# Fitting an antibody Fv to a Tsi6 family immunity protein

The site on this Tsi6 family immunity protein from Capnocytophaga posed a problem of mixed chemistry. Its largely helical surface carried leucine, isoleucine and tyrosine alongside basic and acidic side chains, so an antibody had to cover nonpolar groups without burying charges unpaired. All structures and binding outcomes described here were computed, not measured.

Target: MYIPLERNLTRKYFRELLARAIELTEKEIEATPSLLIYKSILNQLYDINKRVVEEGRTFSNEEAHQRYTIGTIAIRYFDGYEGFEYADILTDISYGISKYSNIPES

Starting Fv: VH: QVQLVQSGAEVKKPGSSVKVSCEASGVGFRMFAFSWVRQAPGQGLEWMGGINLMFDTTNYAQKFQGRVTITADGLTSTVYMELSRLRSEDTAVYFCARVSDDFAGGLWALGIWGQGTMVTVSA VL: DIQMTQSPSSLSASVGDRVTITCRASQSTGGDVNWYQQKPGKAPSLLIFSDDELQSGVPSRFSGSGSGTDFTLTISSLQPEDFATYYCQQYYNYTITFGQGTKVEIK

Co-folded model of the target and the binder:
């Protein structure tokens, strides 16, 4: 069962949400390859994994919002779907980018 | 294979306006962001403004605020740039550009460029 | 607006040389710096995006690096077709800024 990142604010859980978002986005692209919004989301998720998780790069909240738009996309295009965790997961990842280096591993 | 095809060269008098068009081929016009970038003879690239059709936003460089208007027509897949109150220093090649297909690294990596439109402003 | 300061403004180098062009942002912006090549009479073309990602079809001798305020374009072994002007570019606070350009001449 999905729980909000804020209730388990750890680097491990952030990586789990990131991996889940990547998996869900890849499934959507396989189902509808022409739908460009999911390609944009996937490219951003890969960049987050590379910069934040692998390289340990830190971002202020402002810097994260300048570089990544997945939270805005989630609100604009996916908000209002009752029980649809995908938008919640994208929003959580967006929230976690600037916090990752300063939260515990587990 | 996306192409951006711009309208032809223009000769204008000081104080007038110019409107340059940029027609995009391919699908998904409304998912992209477009920029207008000019280049005066022998000079560097200068961003004038852009329109993000994904988010329905338009932004202008401070230097051009109040003189430039960027619009789009989804029926014709065309972006326009209008520059008013022209002066001789506005003589330049005006490029339209679109973000890359995959949006990698942000919405403003300009992977696709039009051929440019020469605008000459002379008395 | 962010200022992007490129250096050098011009350089001459021999075929086979390693060339480094730097771009400095007036403040840290979270990166996402792009690099363009422009040959005379042509529109710019994208070389590097997202700081260090190589655009499709661009030779592997081109590479990008950097974070924070300092970004670098490197040509590992300069070729005759690399004669051009190079620009860095960043997006910050809804605006785009280009560096002033670096003209690369082959000796």
């Amino acid at each position: 069962m999905y729980i909000p990142l804020e209730r388990n604010l750890t680097r491990k859980y952030f990586r789990e949400l990131l991996a889940r978002a990547i998996e869900l986005t890849e499934k959507e692209i396989e189902a509808t390859p022409s739908l460009l919004i999911y390609k944009s989301i996937l490219n951003q998720l890969y960049d987050i994994n590379k910069r934040v998780v692998e390289e340990g790069r830190t971002f202020s909240n402002e810097e994260a919002h300048q570089r990544y738009t997945i939270g805005t996309i989630a609100i604009r295009y996916f908000d209002g779907y009752e029980g649809f965790e995908y938008a919640d997961i994208l929003t959580d990842i967006s929230y976690g980018i600037s916090k990752y280096s300063n939260i515990p591993e587990s | 294979q996306v192409q951006l095809v711009q309208s032809g060269a223009e000769v204008k008098k000081p104080g007038s306006s110019v409107k340059v068009s940029c027609e995009a081929s391919g699908v998904g016009f409304r998912m992209f962001a477009f920029s207008w970038v000019r280049q005066a003879p022998g000079q560097g690239l200068e961003w004038m403004g852009g329109i993000n059709l994904m988010f329905d936003t338009t932004n202008y460089a401070q230097k051009f605020q109040g003189r430039v208007t960027i619009t789009a027509d989804g029926l014709t897949s065309t972006v326009y740039m209008e520059l008013s109150r022209l002066r001789s220093e506005d003589t330049a090649v005006y490029f339209c550009a679109r973000v890359s297909d995959d949006f990698a690294g942000g919405l403003w990596a300009l992977g696709i460029w039009g051929q440019g439109t020469m605008v000459t402003v002379s008395a | 607006d962010i200022q992007m300061t490129q250096s050098p403004s011009s350089l001459s180098a021999s075929v086979g040389d390693r060339v480094t062009i730097t771009c400095r942002a007036s403040q840290s912006t979270g990166g996402d710096v792009n690099w363009y090549q422009q040959k005379p009479g042509k529109a710019p073309s994208l070389l590097i995006f997202s700081d260090d990602e190589l655009q499709s079809g661009v030779p592997s001798r081109f590479s990008g690096s950097g974070s924070g305020t300092d970004f670098t374009l490197t040509i590992s072994s300069l070729q005759p077709e690399d004669f051009a002007t190079y620009y860095c570019q960043q997006y910050y606070n809804y605006t785009i800024t280009f560096g002033q350009g670096t003209k690369v001449e082959i000796k």

Numbering is sequential along each chain, and residues without a heavy-chain or light-chain label belong to the target.

Initially, the heavy chain lay against L36, I37 and the helix spanning T69 to Y77, while light-chain carboxylates paired with K50, R51, R57 and R67. Each mutant was built on the best design so far, and its changes were kept only where stated.

## Heavy-chain D102S

This CDR-H3 aspartate rested against N43 and shared a backbone hydrogen bond with it. Of the serine mutant and the starting design, neither was predicted to be the better binder. Serine made a backbone hydrogen bond with S40 instead, suggesting that the carboxylate was dispensable.

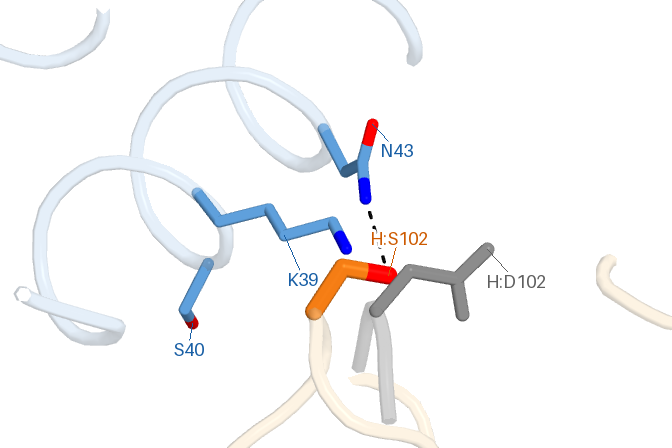
Heavy-chain D102S, with the old side chain in gray, the new one in orange and target K39, S40 and N43 in blue. In every panel, a dashed line is a polar contact in that particular model; the discussion ignores those that don't recur across predictions.

## Heavy-chain D102P and L107V

Proline replaced the same aspartate beside N43, and valine replaced a CDR-H3 leucine with no stable target contact. Predicted association was strongly disfavored relative to the starting design. The mutant could not be placed reliably on the target. Proline may have distorted the loop, but the two changes were not separated.

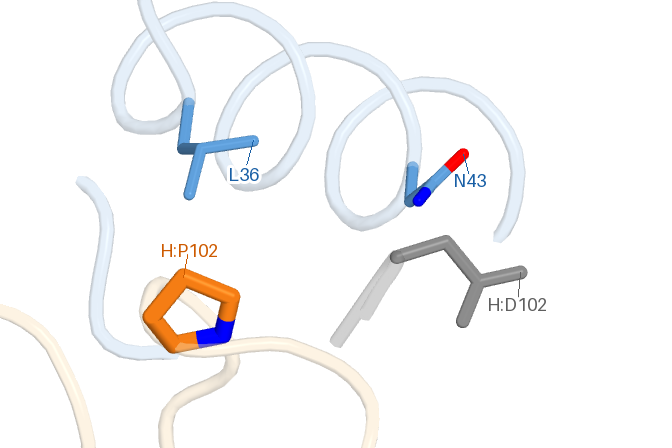
Heavy-chain D102P, overlaid on the earlier design's pose, with target L36 and N43.

## Heavy-chain F55L

This CDR-H2 phenylalanine lay across T69, T72, I73 and R76. The leucine mutant was predicted to engage the target less strongly than the starting design. Leucine packed against T72 alone, with a backbone hydrogen bond to R76, and heavy-chain D56 lost its salt bridge to R76. The smaller side chain probably could not span the helix face as the ring had.

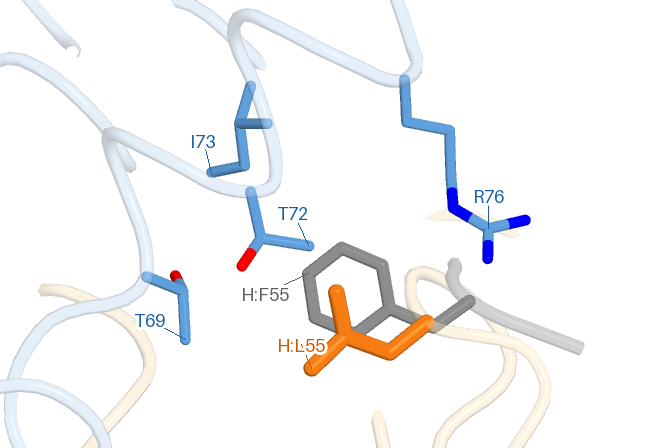
Heavy-chain F55L with target T69, T72, I73 and R76.

## Heavy-chain R30N and light-chain G30N

The CDR-H1 arginine had no persistent target contact, while the CDR-L1 glycine made a backbone hydrogen bond with R67. Compared with the starting design, the double mutant was by far the better predicted binder, and both changes were kept.

Heavy-chain N30 also found no lasting partner. Light-chain N30 nestled against R57, F59 and E63, hydrogen-bonded to E63 and the T58 backbone, and made a backbone hydrogen bond with R57. An amide both donates and accepts hydrogen bonds, which plausibly suited this junction of loop and helix, although the pairing left each change's share unresolved.

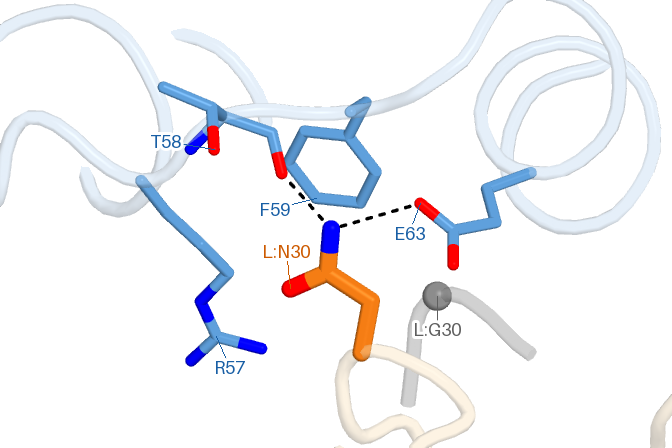
Light-chain G30N with target R57, T58, F59 and E63.

## Heavy-chain D101P and G106P

Prolines replaced a CDR-H3 aspartate that grazed L36 and a glycine that grazed T69. Modelled association was disfavored relative to the best design so far. Neither proline held a target contact, and heavy-chain G105 lost its backbone hydrogen bond with T69. The restricted backbone may have fitted less well.

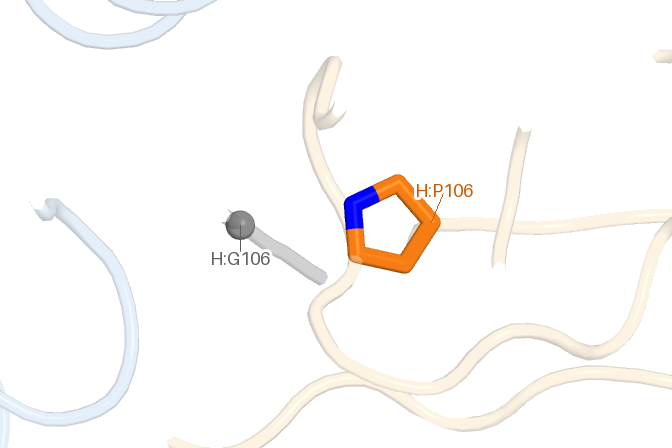
Heavy-chain G106P, with the old binder overlaid on the new pose and no target residue close enough to draw.

## Light-chain Y92S

This CDR-L3 tyrosine only brushed Q66. The serine mutant was predicted to bind less strongly than the best design so far. Serine brushed Q66 too, so the contacts did not explain the decline.

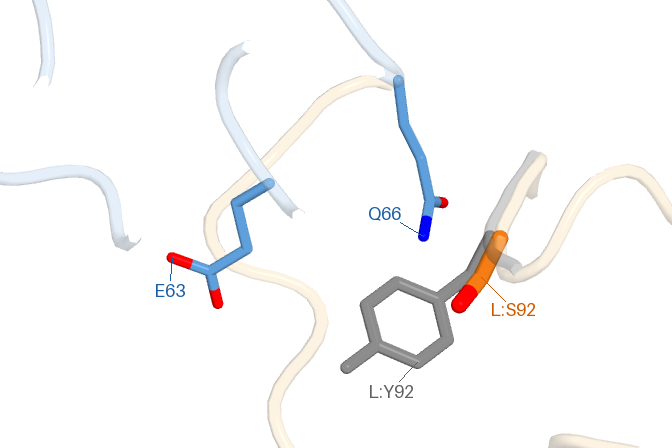
Light-chain Y92S with target E63 and Q66.

## Heavy-chain V99N

This valine at the start of CDR-H3 had no consistent contact with the target. Between the asparagine mutant and the best design so far, the prediction favored the mutant, and the change was carried forward.

Asparagine made no stable contact either. Elsewhere, heavy-chain M31 gained packing with Y77, heavy-chain M54 a backbone hydrogen bond with Y77, and heavy-chain F103 packing with L36, while other backbone hydrogen bonds to S40, T69 and R76 disappeared. The benefit was probably indirect, perhaps from the loops settling against the hydrophobic patch.

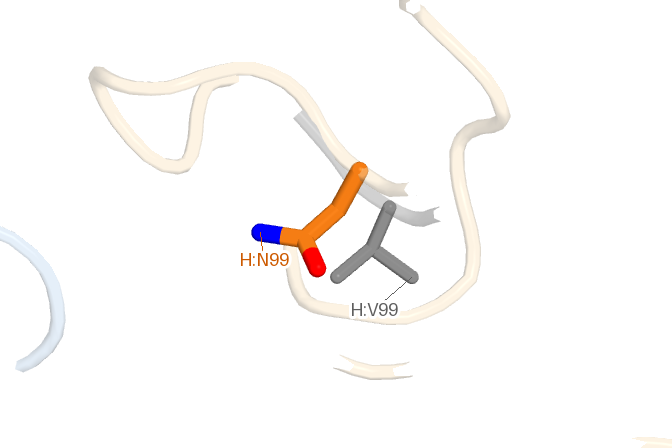
Heavy-chain V99N, with no target residue close enough to draw.

## Heavy-chain M31R and light-chain Y91M

The CDR-H1 methionine covered L36, I37 and Y77, and the CDR-L3 tyrosine skimmed Q66. Computed association was less favorable than for the best design so far. Arginine retained the same neighbors, while the new light-chain methionine had no steady partner. A charge on a nonpolar patch may have been costly to desolvate, but losing the tyrosine could also have mattered.

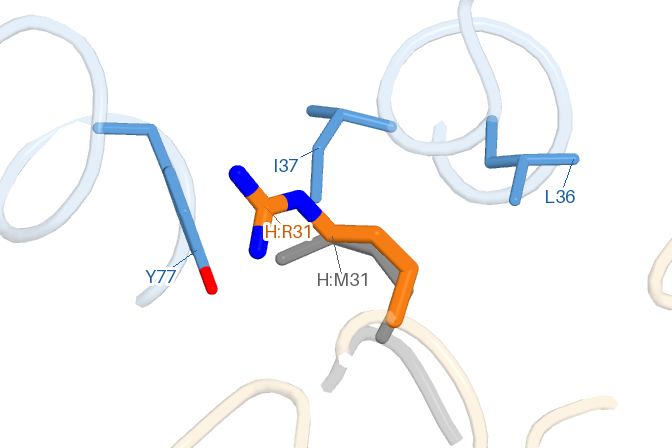
Heavy-chain M31R with target L36, I37 and Y77.

## Heavy-chain D56F

By now this CDR-H2 aspartate made only marginal contact with R76. The phenylalanine mutant was predicted to engage the target more weakly than the best design so far. The ring found no stable contact, and heavy-chain M54 lost its backbone hydrogen bond with R76. Even a loosely held carboxylate may have complemented that arginine.

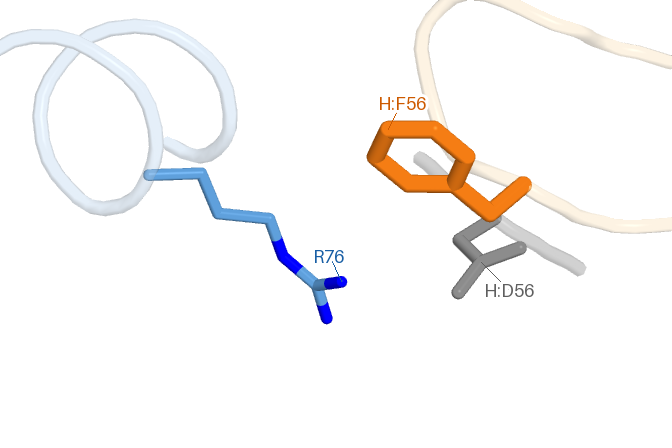
Heavy-chain D56F with target R76.

## Heavy-chain M54F

This CDR-H2 methionine sat among I37, I73 and Y77, with backbone hydrogen bonds to R76 and Y77. Set against the phenylalanine mutant, the best design so far remained the better predicted binder. The ring kept the packing partners but lost both hydrogen bonds. Flexible methionine probably filled the space while letting the backbone approach more closely.

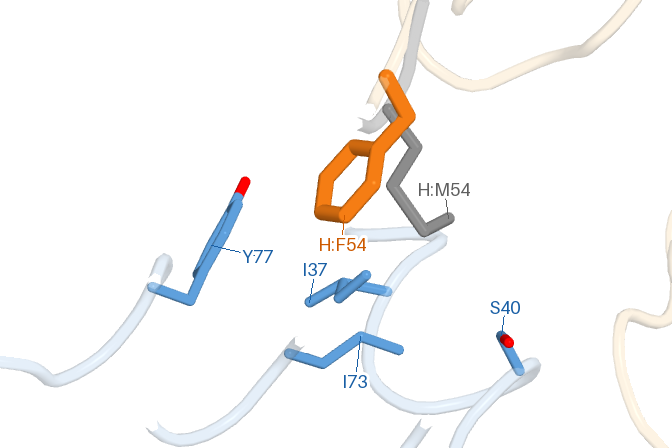
Heavy-chain M54F with target I37, S40, I73 and Y77.

## Light-chain N30T

The asparagine introduced into CDR-L1 contacted R57, T58, F59 and E63. With threonine there, predicted association was disfavored relative to the best design so far. Threonine made backbone hydrogen bonds with R57 and R67 and leaned against E63 and R67, but lost the F59 contact and the hydrogen bonds to T58 and E63. Its shorter, branched side chain apparently could not reproduce the amide's network.

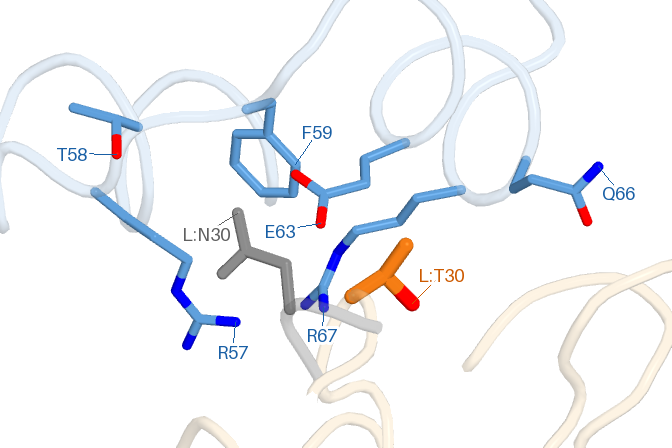
Light-chain N30T with target R57, T58, F59, E63, Q66 and R67.

## Heavy-chain V27S

This CDR-H1 valine just reached L36. The serine mutant was predicted to bind about as strongly as the best design so far. Serine's contact was equally slight, consistent with a peripheral position that contributed little.

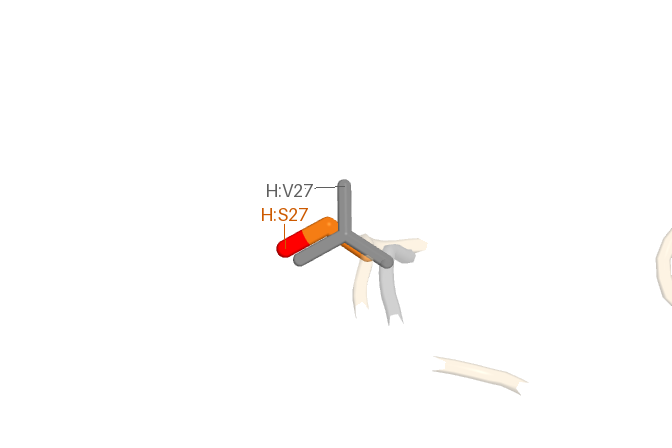
Heavy-chain V27S, with no target residue close enough to draw.

## Heavy-chain F103M and light-chain D52Q

The CDR-H3 phenylalanine pressed against L36, K39 and S40. The CDR-L2 aspartate formed salt bridges with K50 and R51, though it also lay near the acidic E55. Of the two designs, the best so far was much the better predicted binder.

Methionine contacted Q44 instead, and glutamine scarcely reached K50. Removing any repulsion from E55 apparently did not make up for the lost salt bridges and aromatic packing, whose separate costs were unknown.

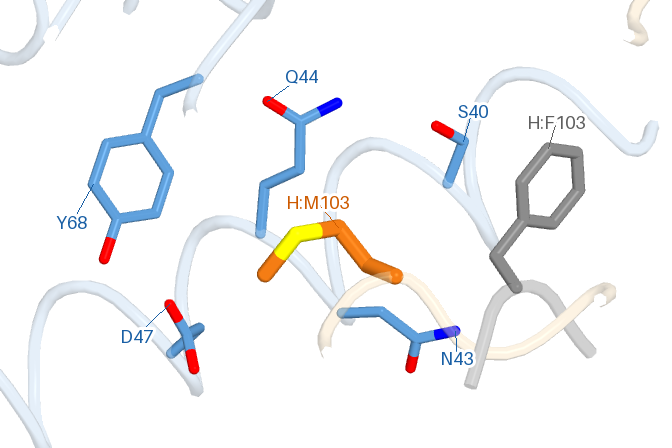
Heavy-chain F103M, with the old binder overlaid on the new pose, beside target S40, N43, Q44, D47 and Y68.

## Heavy-chain F32Y and light-chain G31Y

Tyrosines replaced a CDR-H1 phenylalanine resting on L36 and a CDR-L1 glycine lightly touching R57 and R67. Modelled association was heavily disfavored relative to the best design so far. Heavy-chain Y32 stayed on L36. Light-chain Y31 packed and hydrogen-bonded with Q66, but R67 lost its packing with light-chain D32 and its salt bridge with light-chain D51. Crowding near R67 was a plausible cause, though the added heavy-chain hydroxyl could have contributed.

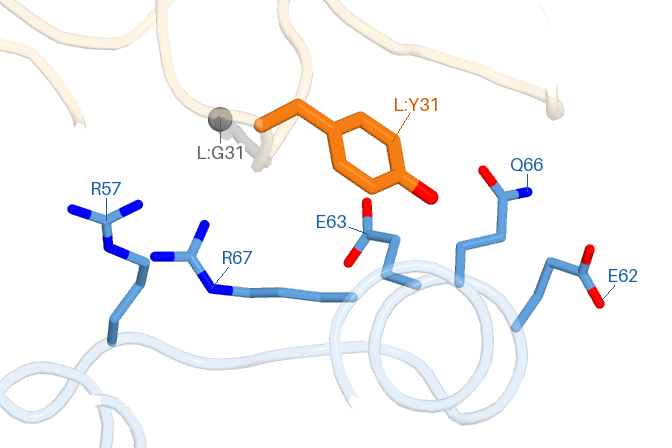
Light-chain G31Y with target R57, E62, E63, Q66 and R67.

## Light-chain S28A and S50N

The first serine, in CDR-L1, grazed E63; the second, in CDR-L2, made a backbone hydrogen bond with R51. The mutant was predicted to engage the target less strongly than the best design so far. Alanine had no lasting contact, while asparagine kept the R51 bond and added one to D47. Heavy-chain M54 lost contacts with I37 and R76, so distant losses may have outweighed the local gain; neither change was tested alone.

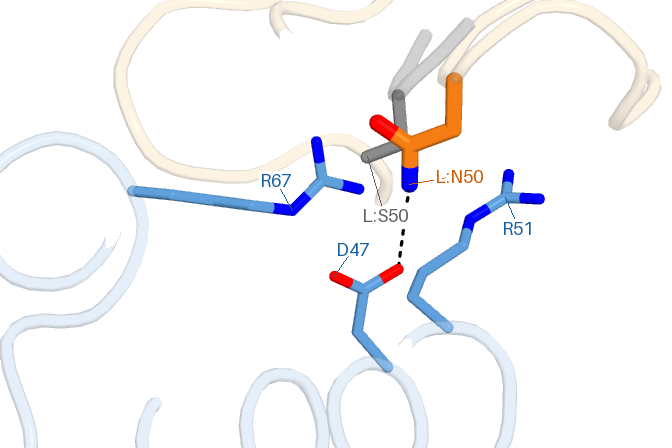
Light-chain S50N with target D47, R51 and R67.

## Heavy-chain F103W

Tryptophan replaced the CDR-H3 phenylalanine that lay against L36, K39 and S40. The best design so far was the better predicted binder by a wide margin. Tryptophan contacted S40, N43, Q44, D47, R67 and Y68 and hydrogen-bonded to the R67 backbone. However, the pose shifted, taking heavy-chain M31 off L36 and I37 and heavy-chain F32 off L36. The larger ring seemingly gained its contacts at the expense of the existing hydrophobic fit.

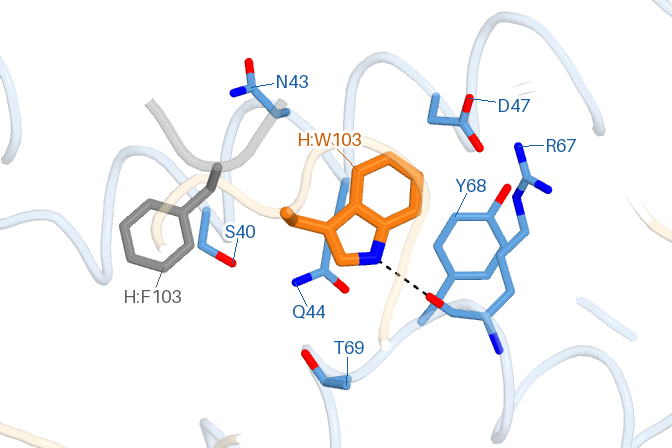
Heavy-chain F103W with target S40, N43, Q44, D47, R67, Y68 and T69.

## Heavy-chain F55T

Threonine replaced the CDR-H2 ring spanning T69, T72, I73 and R76. Predicted association was far less favorable than for the best design so far. Threonine reached T69 and T72 but not I73 or R76. As with leucine, the likely problem was too little nonpolar surface to cover the helix.

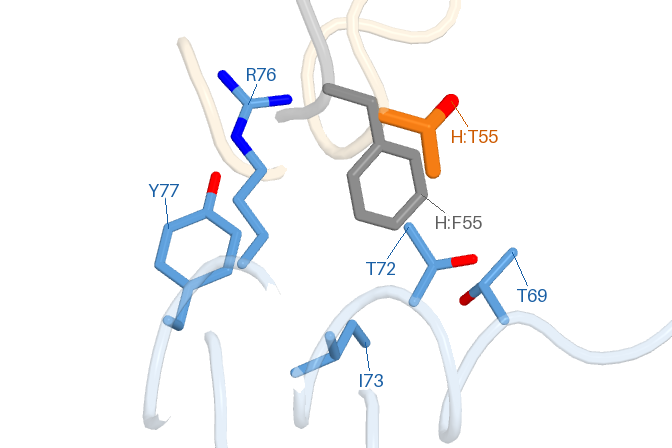
Heavy-chain F55T with target T69, T72, I73, R76 and Y77.

## Light-chain G31R

Arginine replaced the CDR-L1 glycine that skirted R57 and R67. The mutant was predicted to bind much more weakly than the best design so far. Like tyrosine, arginine packed and hydrogen-bonded with Q66, and light-chain D51 again lost its salt bridge to R67, although light-chain D32 gained bridges to R57 and R67. The shared pattern suggested that bulk disturbed this region, with positive charge perhaps adding repulsion.

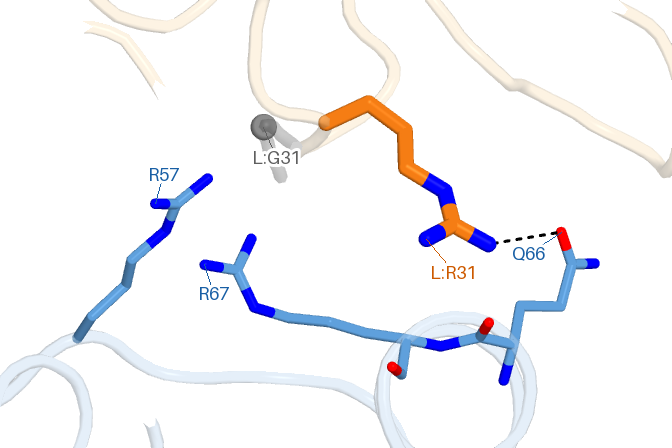
Light-chain G31R with target R57, Q66 and R67.

## Heavy-chain R30N and V99N with light-chain G30N

The best design overall carried these three changes and was predicted to bind far better than the starting Fv, with a confidently modelled interface.

Final Fv: VH: QVQLVQSGAEVKKPGSSVKVSCEASGVGFNMFAFSWVRQAPGQGLEWMGGINLMFDTTNYAQKFQGRVTITADGLTSTVYMELSRLRSEDTAVYFCARNSDDFAGGLWALGIWGQGTMVTVSA VL: DIQMTQSPSSLSASVGDRVTITCRASQSTNGDVNWYQQKPGKAPSLLIFSDDELQSGVPSRFSGSGSGTDFTLTISSLQPEDFATYYCQQYYNYTITFGQGTKVEIK

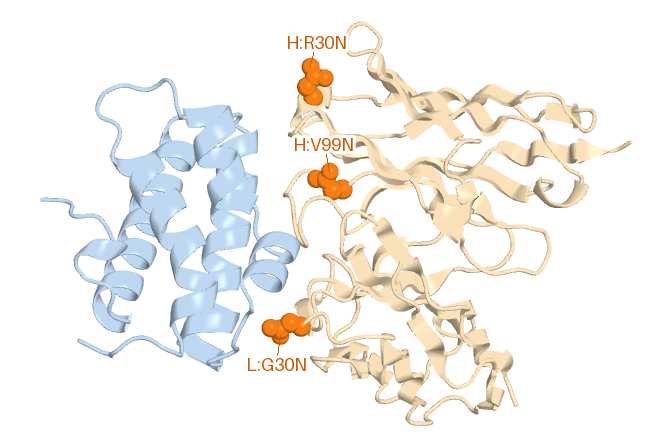
The final complex, with the target in pale blue, the binder in pale orange and side chains that differ from the start as orange spheres.

## What the target wanted from a binder

On the heavy chain, the predictions favored closely fitted nonpolar side chains: heavy-chain M31 and F32 over L36, flexible heavy-chain M54 among I37, I73 and Y77, the ring of heavy-chain F55 across T69 to R76, and heavy-chain F103 against L36, K39 and S40. Asparagine was preferred to valine at heavy-chain position 99, apparently indirectly.

On the light chain, they favored polar complementarity: the amide of light-chain N30 beside T58 and E63, and the carboxylates of light-chain D51, D52 and E53 facing K50, R51, R57 and R67. Light-chain G31 and Y92 and heavy-chain D56 were best retained despite sparse contacts.

The predictions argued against shrinking heavy-chain F55, enlarging heavy-chain M54 or F103, and adding bulk at light-chain G31. They also disfavored CDR-H3 prolines, though these were tested only in double mutants. New contacts often brought no predicted benefit when established ones were lost.